Substitutions in a nanobody directed at a HicB-like antitoxin

The target is a Bacillota protein containing the HicB-like antitoxin domain of a toxin-antitoxin system.

Target sequence: MKETYIYPAIFDYASDGISVSFPDLPGCFTCGDNEEEAVRNAKEAMALHISGMEDDGDVIPEPTPISKIKVEDNQIVVPIEVWMPYYRSGIKTVYVKKTLTIPSWLNSVAERSKINFSQVLQEALKEKLGIREYKQ

Starting nanobody, numbered sequentially along the chain: EVQLVESGGGLVQPGGSLRLSCTTSTSSFRNSYIGWYRQAPGKQRELVASINTVDYTRYADSMKGRFTISRDNARNTVFLEMNNLTTEDTAVYYCNALLARRGGGAVSYWGQGTQVTVSS

All structures and binding outcomes here are computed predictions, not experimental measurements.

The first design is Y33V + A106Y. In the starting nanobody, Y33 in CDR1 rests on target P26 and P61, and A106 in CDR3 on target M53. Per the model, the pair probably boosts affinity, and this design becomes the parent sequence. V33 keeps both prolines and adds target D24, while Y106 lies against target H49, M53 and D58 and hydrogen-bonds to D56 and D58. Nanobody G105 gains a backbone hydrogen bond with target G27, and nanobody R101 loses its salt bridge to target D56. Tyrosine's ring and hydroxyl plausibly suit this partly nonpolar, partly acidic patch, though either substitution could supply the gain.

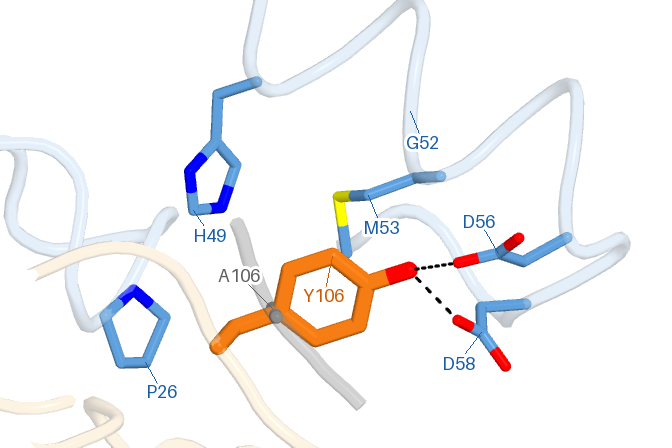
A106Y, with the old side chain in gray, the new one in orange, and target residues including H49, M53, D56 and D58 in blue. These views use one predicted model apiece and draw its polar contacts as dashes; a bond that most other predictions lack is treated as absent in the text.

Y56Q + G105A replaces a CDR2 tyrosine lying along target T64, P65 and K68, and the CDR3 glycine bonded to target G27. With these in place, predicted engagement of the target is far worse than for the parent sequence. The model cannot place the nanobody reliably, so no new contacts explain the drop. Loss of the aromatic surface or of glycine's flexibility may contribute.

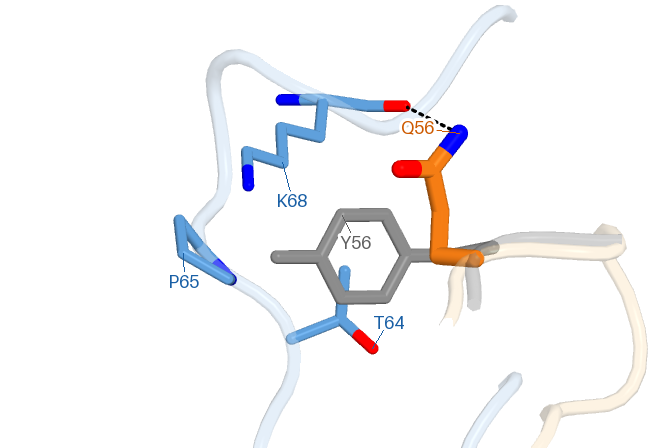
Y56Q beside target T64, P65 and K68.

In N31S + L98Q + G103R, the main contact altered is that of CDR3 residue L98 with target P26, M53 and P61. N31 in CDR1 only grazes target P26, and G103 in CDR3 has no stable partner. The predicted effect on binding is an improvement, and all three substitutions are carried forward. Q98 keeps P61 and trades the other packing for a hydrogen bond to the backbone of target V59. S31 and R103 add no contacts, which makes this bond a plausible, though not isolated, cause.

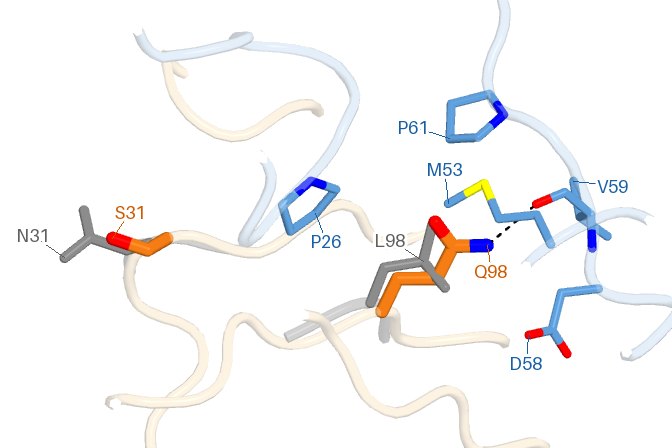
L98Q and N31S, with target P26, M53, V59 and P61.

V33P + Y56Q + S108G changes the valine on target D24, P26 and P61, the tyrosine on target T64, P65 and K68, and a CDR3 serine that brushes target D58. According to the model, it probably lowers affinity sharply. No dependable binding geometry emerges. Y56Q recurs as a suspect, but proline and glycine could also disturb their loops.

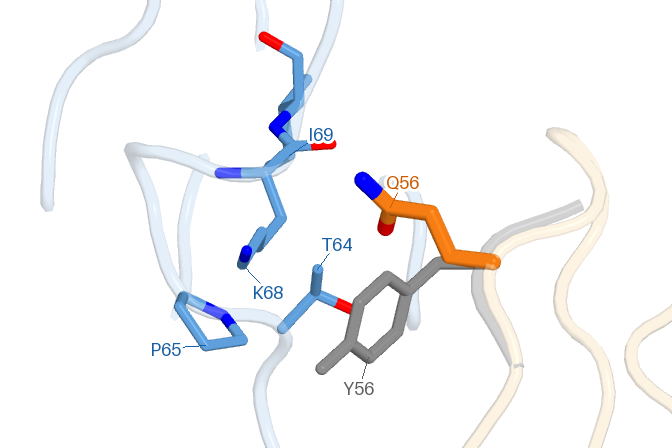
Y56Q overlaid on the parent pose, near target T64, P65, K68 and I69.

The next design is N52H + R58Y + L99V. In CDR2, N52 hydrogen-bonds to target D24 and T64, while R58 lies against target E62 and bonds to the backbone of P63. L99 in CDR3 skims target P26. The variant is expected to engage the target far less well than the parent sequence. Its placement is uncertain, but rigid rings may be unable to reproduce the hydrogen bonds of asparagine and arginine.

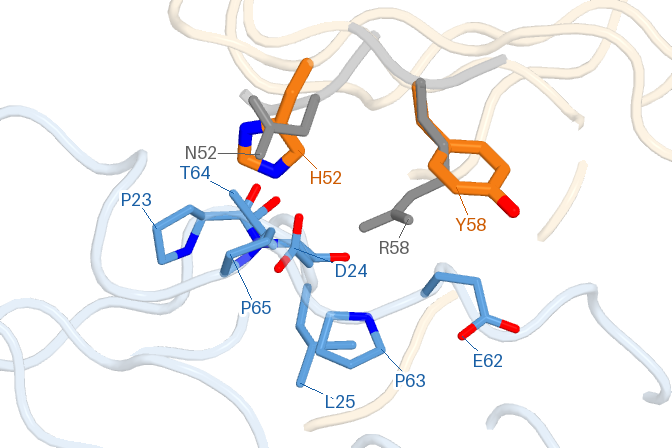
N52H and R58Y overlaid on the parent pose, with target D24, E62, P63 and T64.

R58Y + G104P + Y106L replaces the arginine at target E62 and P63, a CDR3 glycine in light contact with target G27 and F29, and the tyrosine on target H49, M53 and D58. The computed effect on binding is a large reduction. The complex is too uncertain to read contacts from. Leucine lacks the hydroxyl to bond with D58, although the lost arginine or a stiffened loop could matter as much.

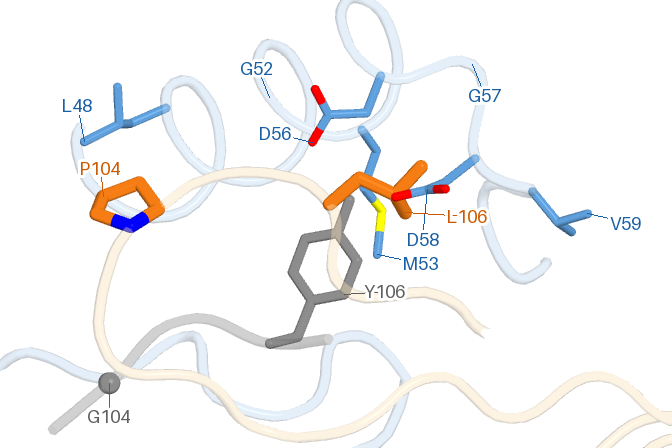
Y106L and G104P overlaid on the parent pose, near target M53, D56 and D58.

In T53Y + R58G + G105F, the CDR2 threonine being replaced sits against target P23 and P26 and hydrogen-bonds to the P23 backbone. R58 and G105 bond to the target backbone at P63 and G27. Per the model, the combination probably weakens affinity greatly. No credible pose results, perhaps because bulky rings fit poorly where the backbones meet and glycine cannot match arginine's reach.

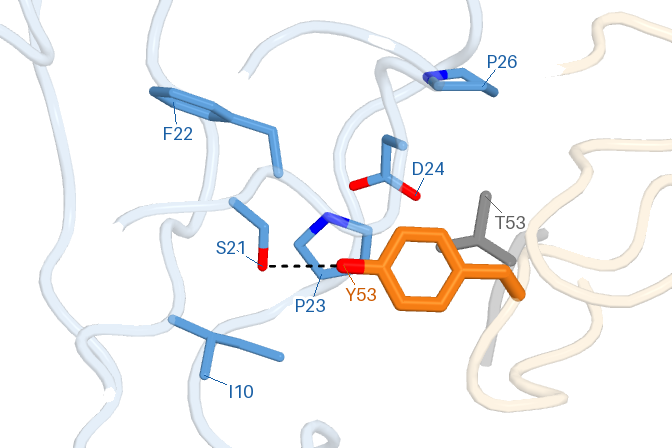
T53Y with target F22, P23, D24 and P26.

V33Y + Q98L + Y106P restores two starting residues and puts proline in CDR3. In the parent sequence, V33 touches target D24, P26 and P61, Q98 bonds to target V59, and Y106 covers target H49, M53 and D58. With these substitutions, modelled engagement is far worse. The nanobody has no well-defined position. Removing the polar contacts of Q98 and Y106 while constraining the loop is a possible cause.

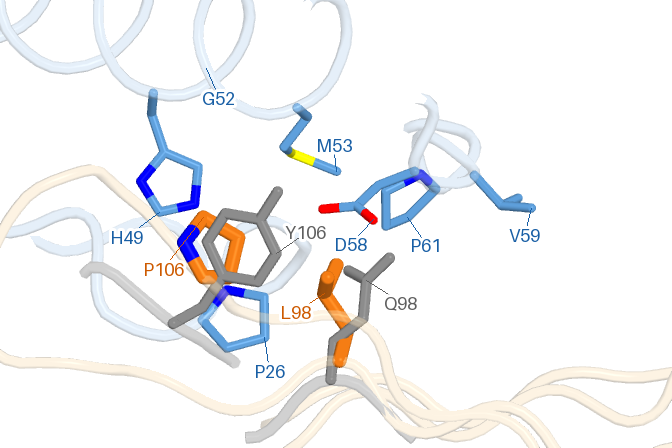
Y106P and Q98L, with target H49, M53, D58, V59 and P61.

Y56I + L99Y + S108L alters the tyrosine on target T64, P65 and K68, along with residues at the edges of target P26 and D58. Judged against the parent sequence, the predicted effect on binding is a steep reduction. There are no trustworthy contacts to explain it. Isoleucine may replace the flat ring poorly, or the larger CDR3 side chains may crowd their surroundings.

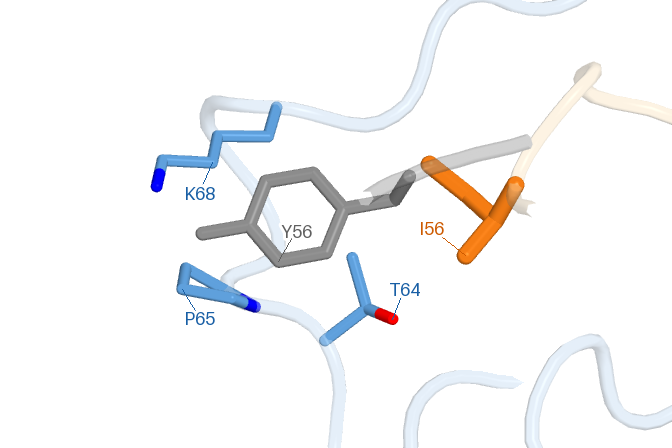
Y56I beside target T64, P65 and K68.

V33L + V107S enlarges the side chain on target D24, P26 and P61 and changes a CDR3 valine with no lasting target contact. The model indicates that this probably does not alter affinity, and the parent sequence is retained. L33 touches the same residues as valine, and S107 stays off the interface. Position 33 appears to accept either aliphatic side chain.

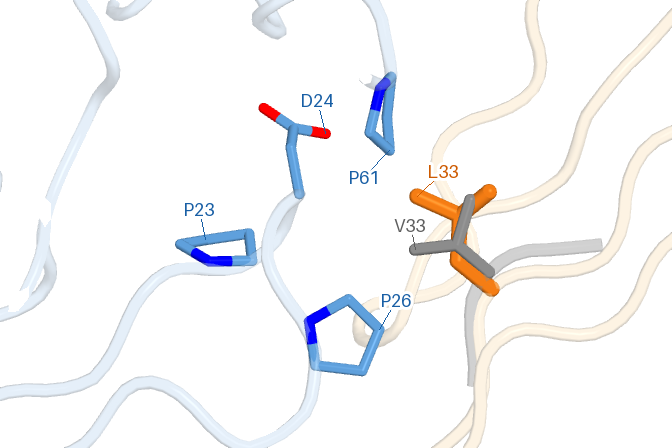
V33L with target P23, D24, P26 and P61.

Q98L + G105S changes the residues that hydrogen-bond to the target backbone at V59 and G27. With the pair in place, the target is predicted to be engaged far more weakly than by the parent sequence. L98 packs against target P26, M53 and P61 but loses the V59 bond, whereas S105 preserves the G27 bond. This suggests that the polar contact at 98 is worth more than extra nonpolar packing, although serine may carry a cost that the contacts do not show.

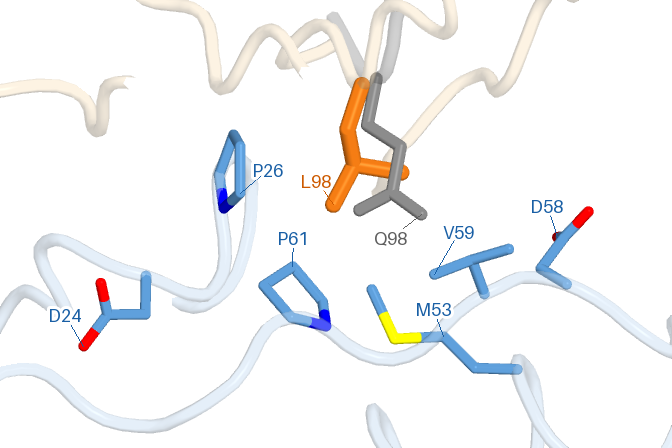
Q98L with target P26, M53, V59 and P61.

L99I + V107S + S108N involves peripheral CDR3 residues: L99 grazes target P26, V107 has no regular partner, and S108 just reaches target D58. The computed effect on binding is an improvement, and this design becomes the parent sequence. N108 now rests against D58 and hydrogen-bonds to it, while I99 and S107 add no contacts. Since V107S was also part of a neutral design, the longer reach of the asparagine amide is the likeliest explanation, with a contribution from I99 not excluded.

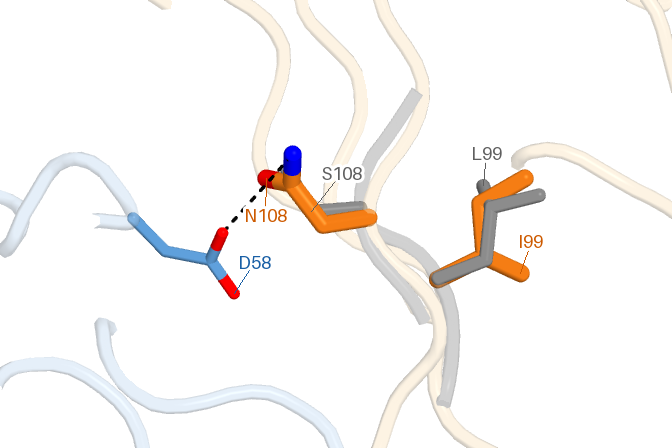
S108N and L99I, with target D58.

Y56V + G105E + Y106F changes the tyrosine on target T64, P65 and K68, the glycine bonded to target G27, and the tyrosine on target H49, M53 and D58. Per the model, it probably lowers affinity. V56 loses P65, and F106 keeps H49 and M53 but loses D58. E105 only brushes G27, whose backbone bond passes to nanobody G104, and nanobody Q98 gains contact with target P26. The loop can evidently adjust to a side chain at 105, but this may not offset the missing ring at 56 and hydroxyl at 106.

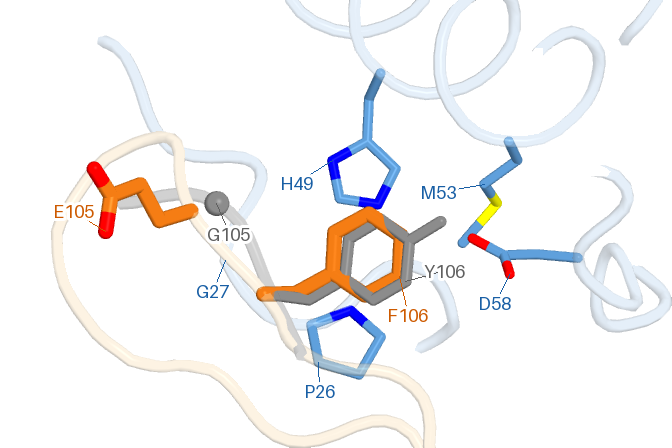
Y106F and G105E, with target G27, H49, M53 and D58.

N52W + V54I + R58Q lies wholly in CDR2. N52 and V54 touch target P23, N52 bonds to target D24 and T64, and R58 meets target E62 and P63. Predicted engagement with these substitutions is far poorer than for the parent sequence. The model settles on no reliable complex. Tryptophan may be too large for the polar site of N52, and glutamine too short to stand in for arginine.

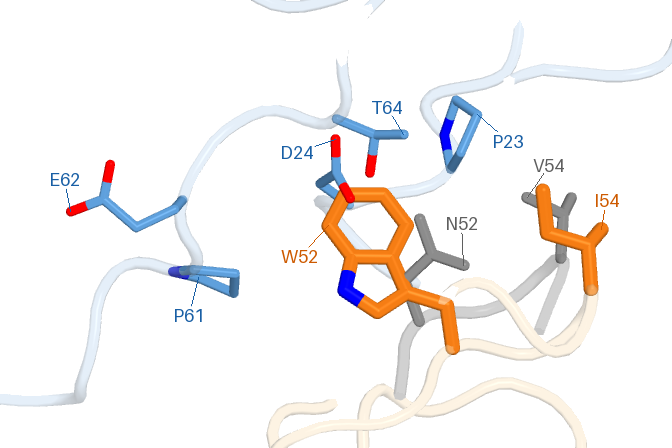
N52W and V54I overlaid on the parent pose, near target P23, D24 and T64.

Q98K + Y106P + N108S replaces the glutamine bonded to target V59 and the tyrosine and asparagine bonded to target D58. The modelled effect on binding is a large reduction. K98 keeps the V59 bond and touches target M53 and P61, but P106 makes no sustained contact and S108 scarcely reaches D58. Nanobody V33, Y37 and T53 lose their packing on target P61, V59 and P26, respectively. A salt bridge from nanobody R101 to target D56 and a hydrogen bond from nanobody S107 to D58 appear without compensating. Loss of the tyrosine plausibly loosens the wider interface.

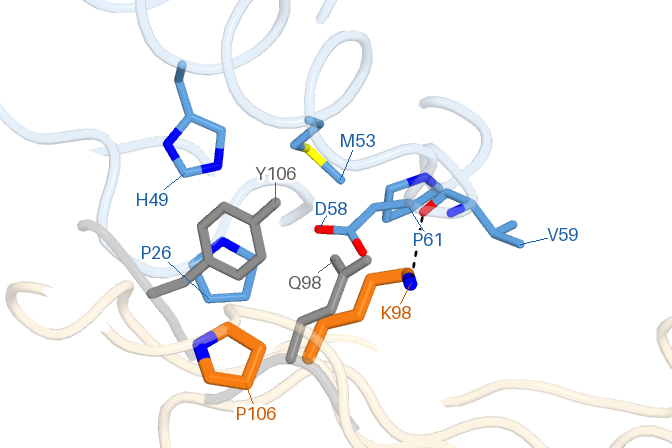
Q98K and Y106P, with target H49, M53, D58, V59 and P61.

Y56N + G105Y + Y106G removes the ring on target T64, P65 and K68, and swaps the glycine at target G27 with the tyrosine on target H49, M53 and D58. According to the model, affinity probably falls a long way. The bound arrangement is unresolved. A tyrosine shifted by one position may miss its patch, and the change at 56 may add to the loss.

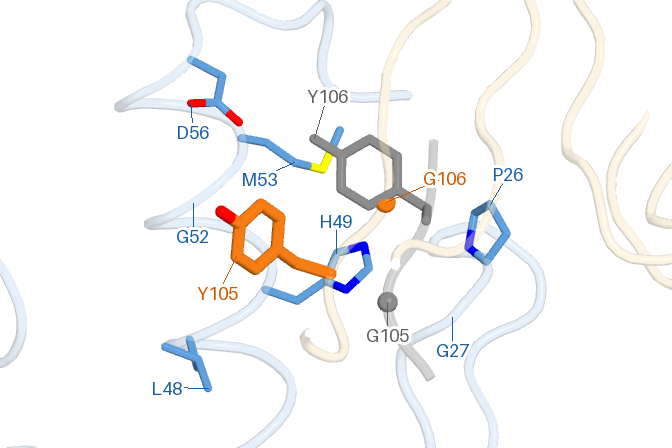
Y106G and G105Y, with target G27, H49, M53 and D56.

The best design overall is the one produced by L99I + V107S + N108's introduction as S108N. Relative to the start it carries N31S + Y33V + L98Q + L99I + G103R + A106Y + V107S + S108N, and it is predicted to bind far better, with a confidently modelled interface.

Final sequence: EVQLVESGGGLVQPGGSLRLSCTTSTSSFRSSVIGWYRQAPGKQRELVASINTVDYTRYADSMKGRFTISRDNARNTVFLEMNNLTTEDTAVYYCNAQIARRRGGYSNYWGQGTQVTVSS

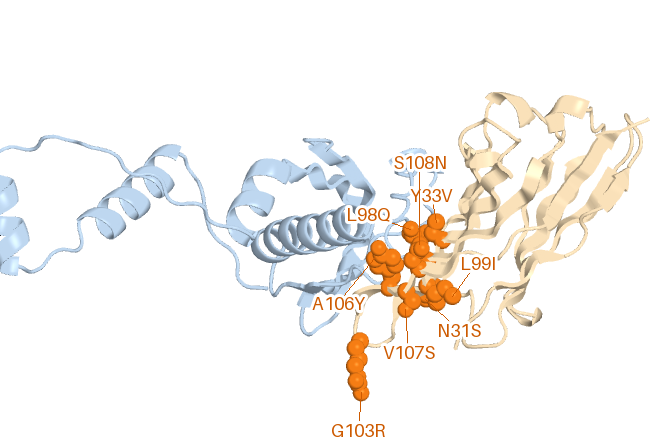
The final complex, with the target in pale blue, the nanobody in pale orange, and side chains that differ from the start as orange spheres.

The predictions favor a binder that covers this target's exposed prolines and hydrogen-bonds to the backbone and acidic side chains around them. In CDR3, they favor tyrosine at 106 against target H49, M53 and D58, glutamine at 98 for the backbone of target V59, asparagine at 108 for D58, and glycine at 105 beside target G27. In CDR1, valine or leucine at 33 suits target D24, P26 and P61. Nanobody A100 adds packing on P26, and framework Y37 and W110 on V59. CDR2 is favored as it stands, with compact N52, T53 and V54 around target P23 and D24, aromatic Y56 along target T64, P65 and K68, and the long, charged R58 at target E62 and P63.

The predictions argue against bulky rings at nanobody positions 52, 53 and 105, a return to leucine at 98, and replacement of Y56, R58 or Y106. Because every design combines substitutions, these preferences are inferences from the contacts and from patterns across designs.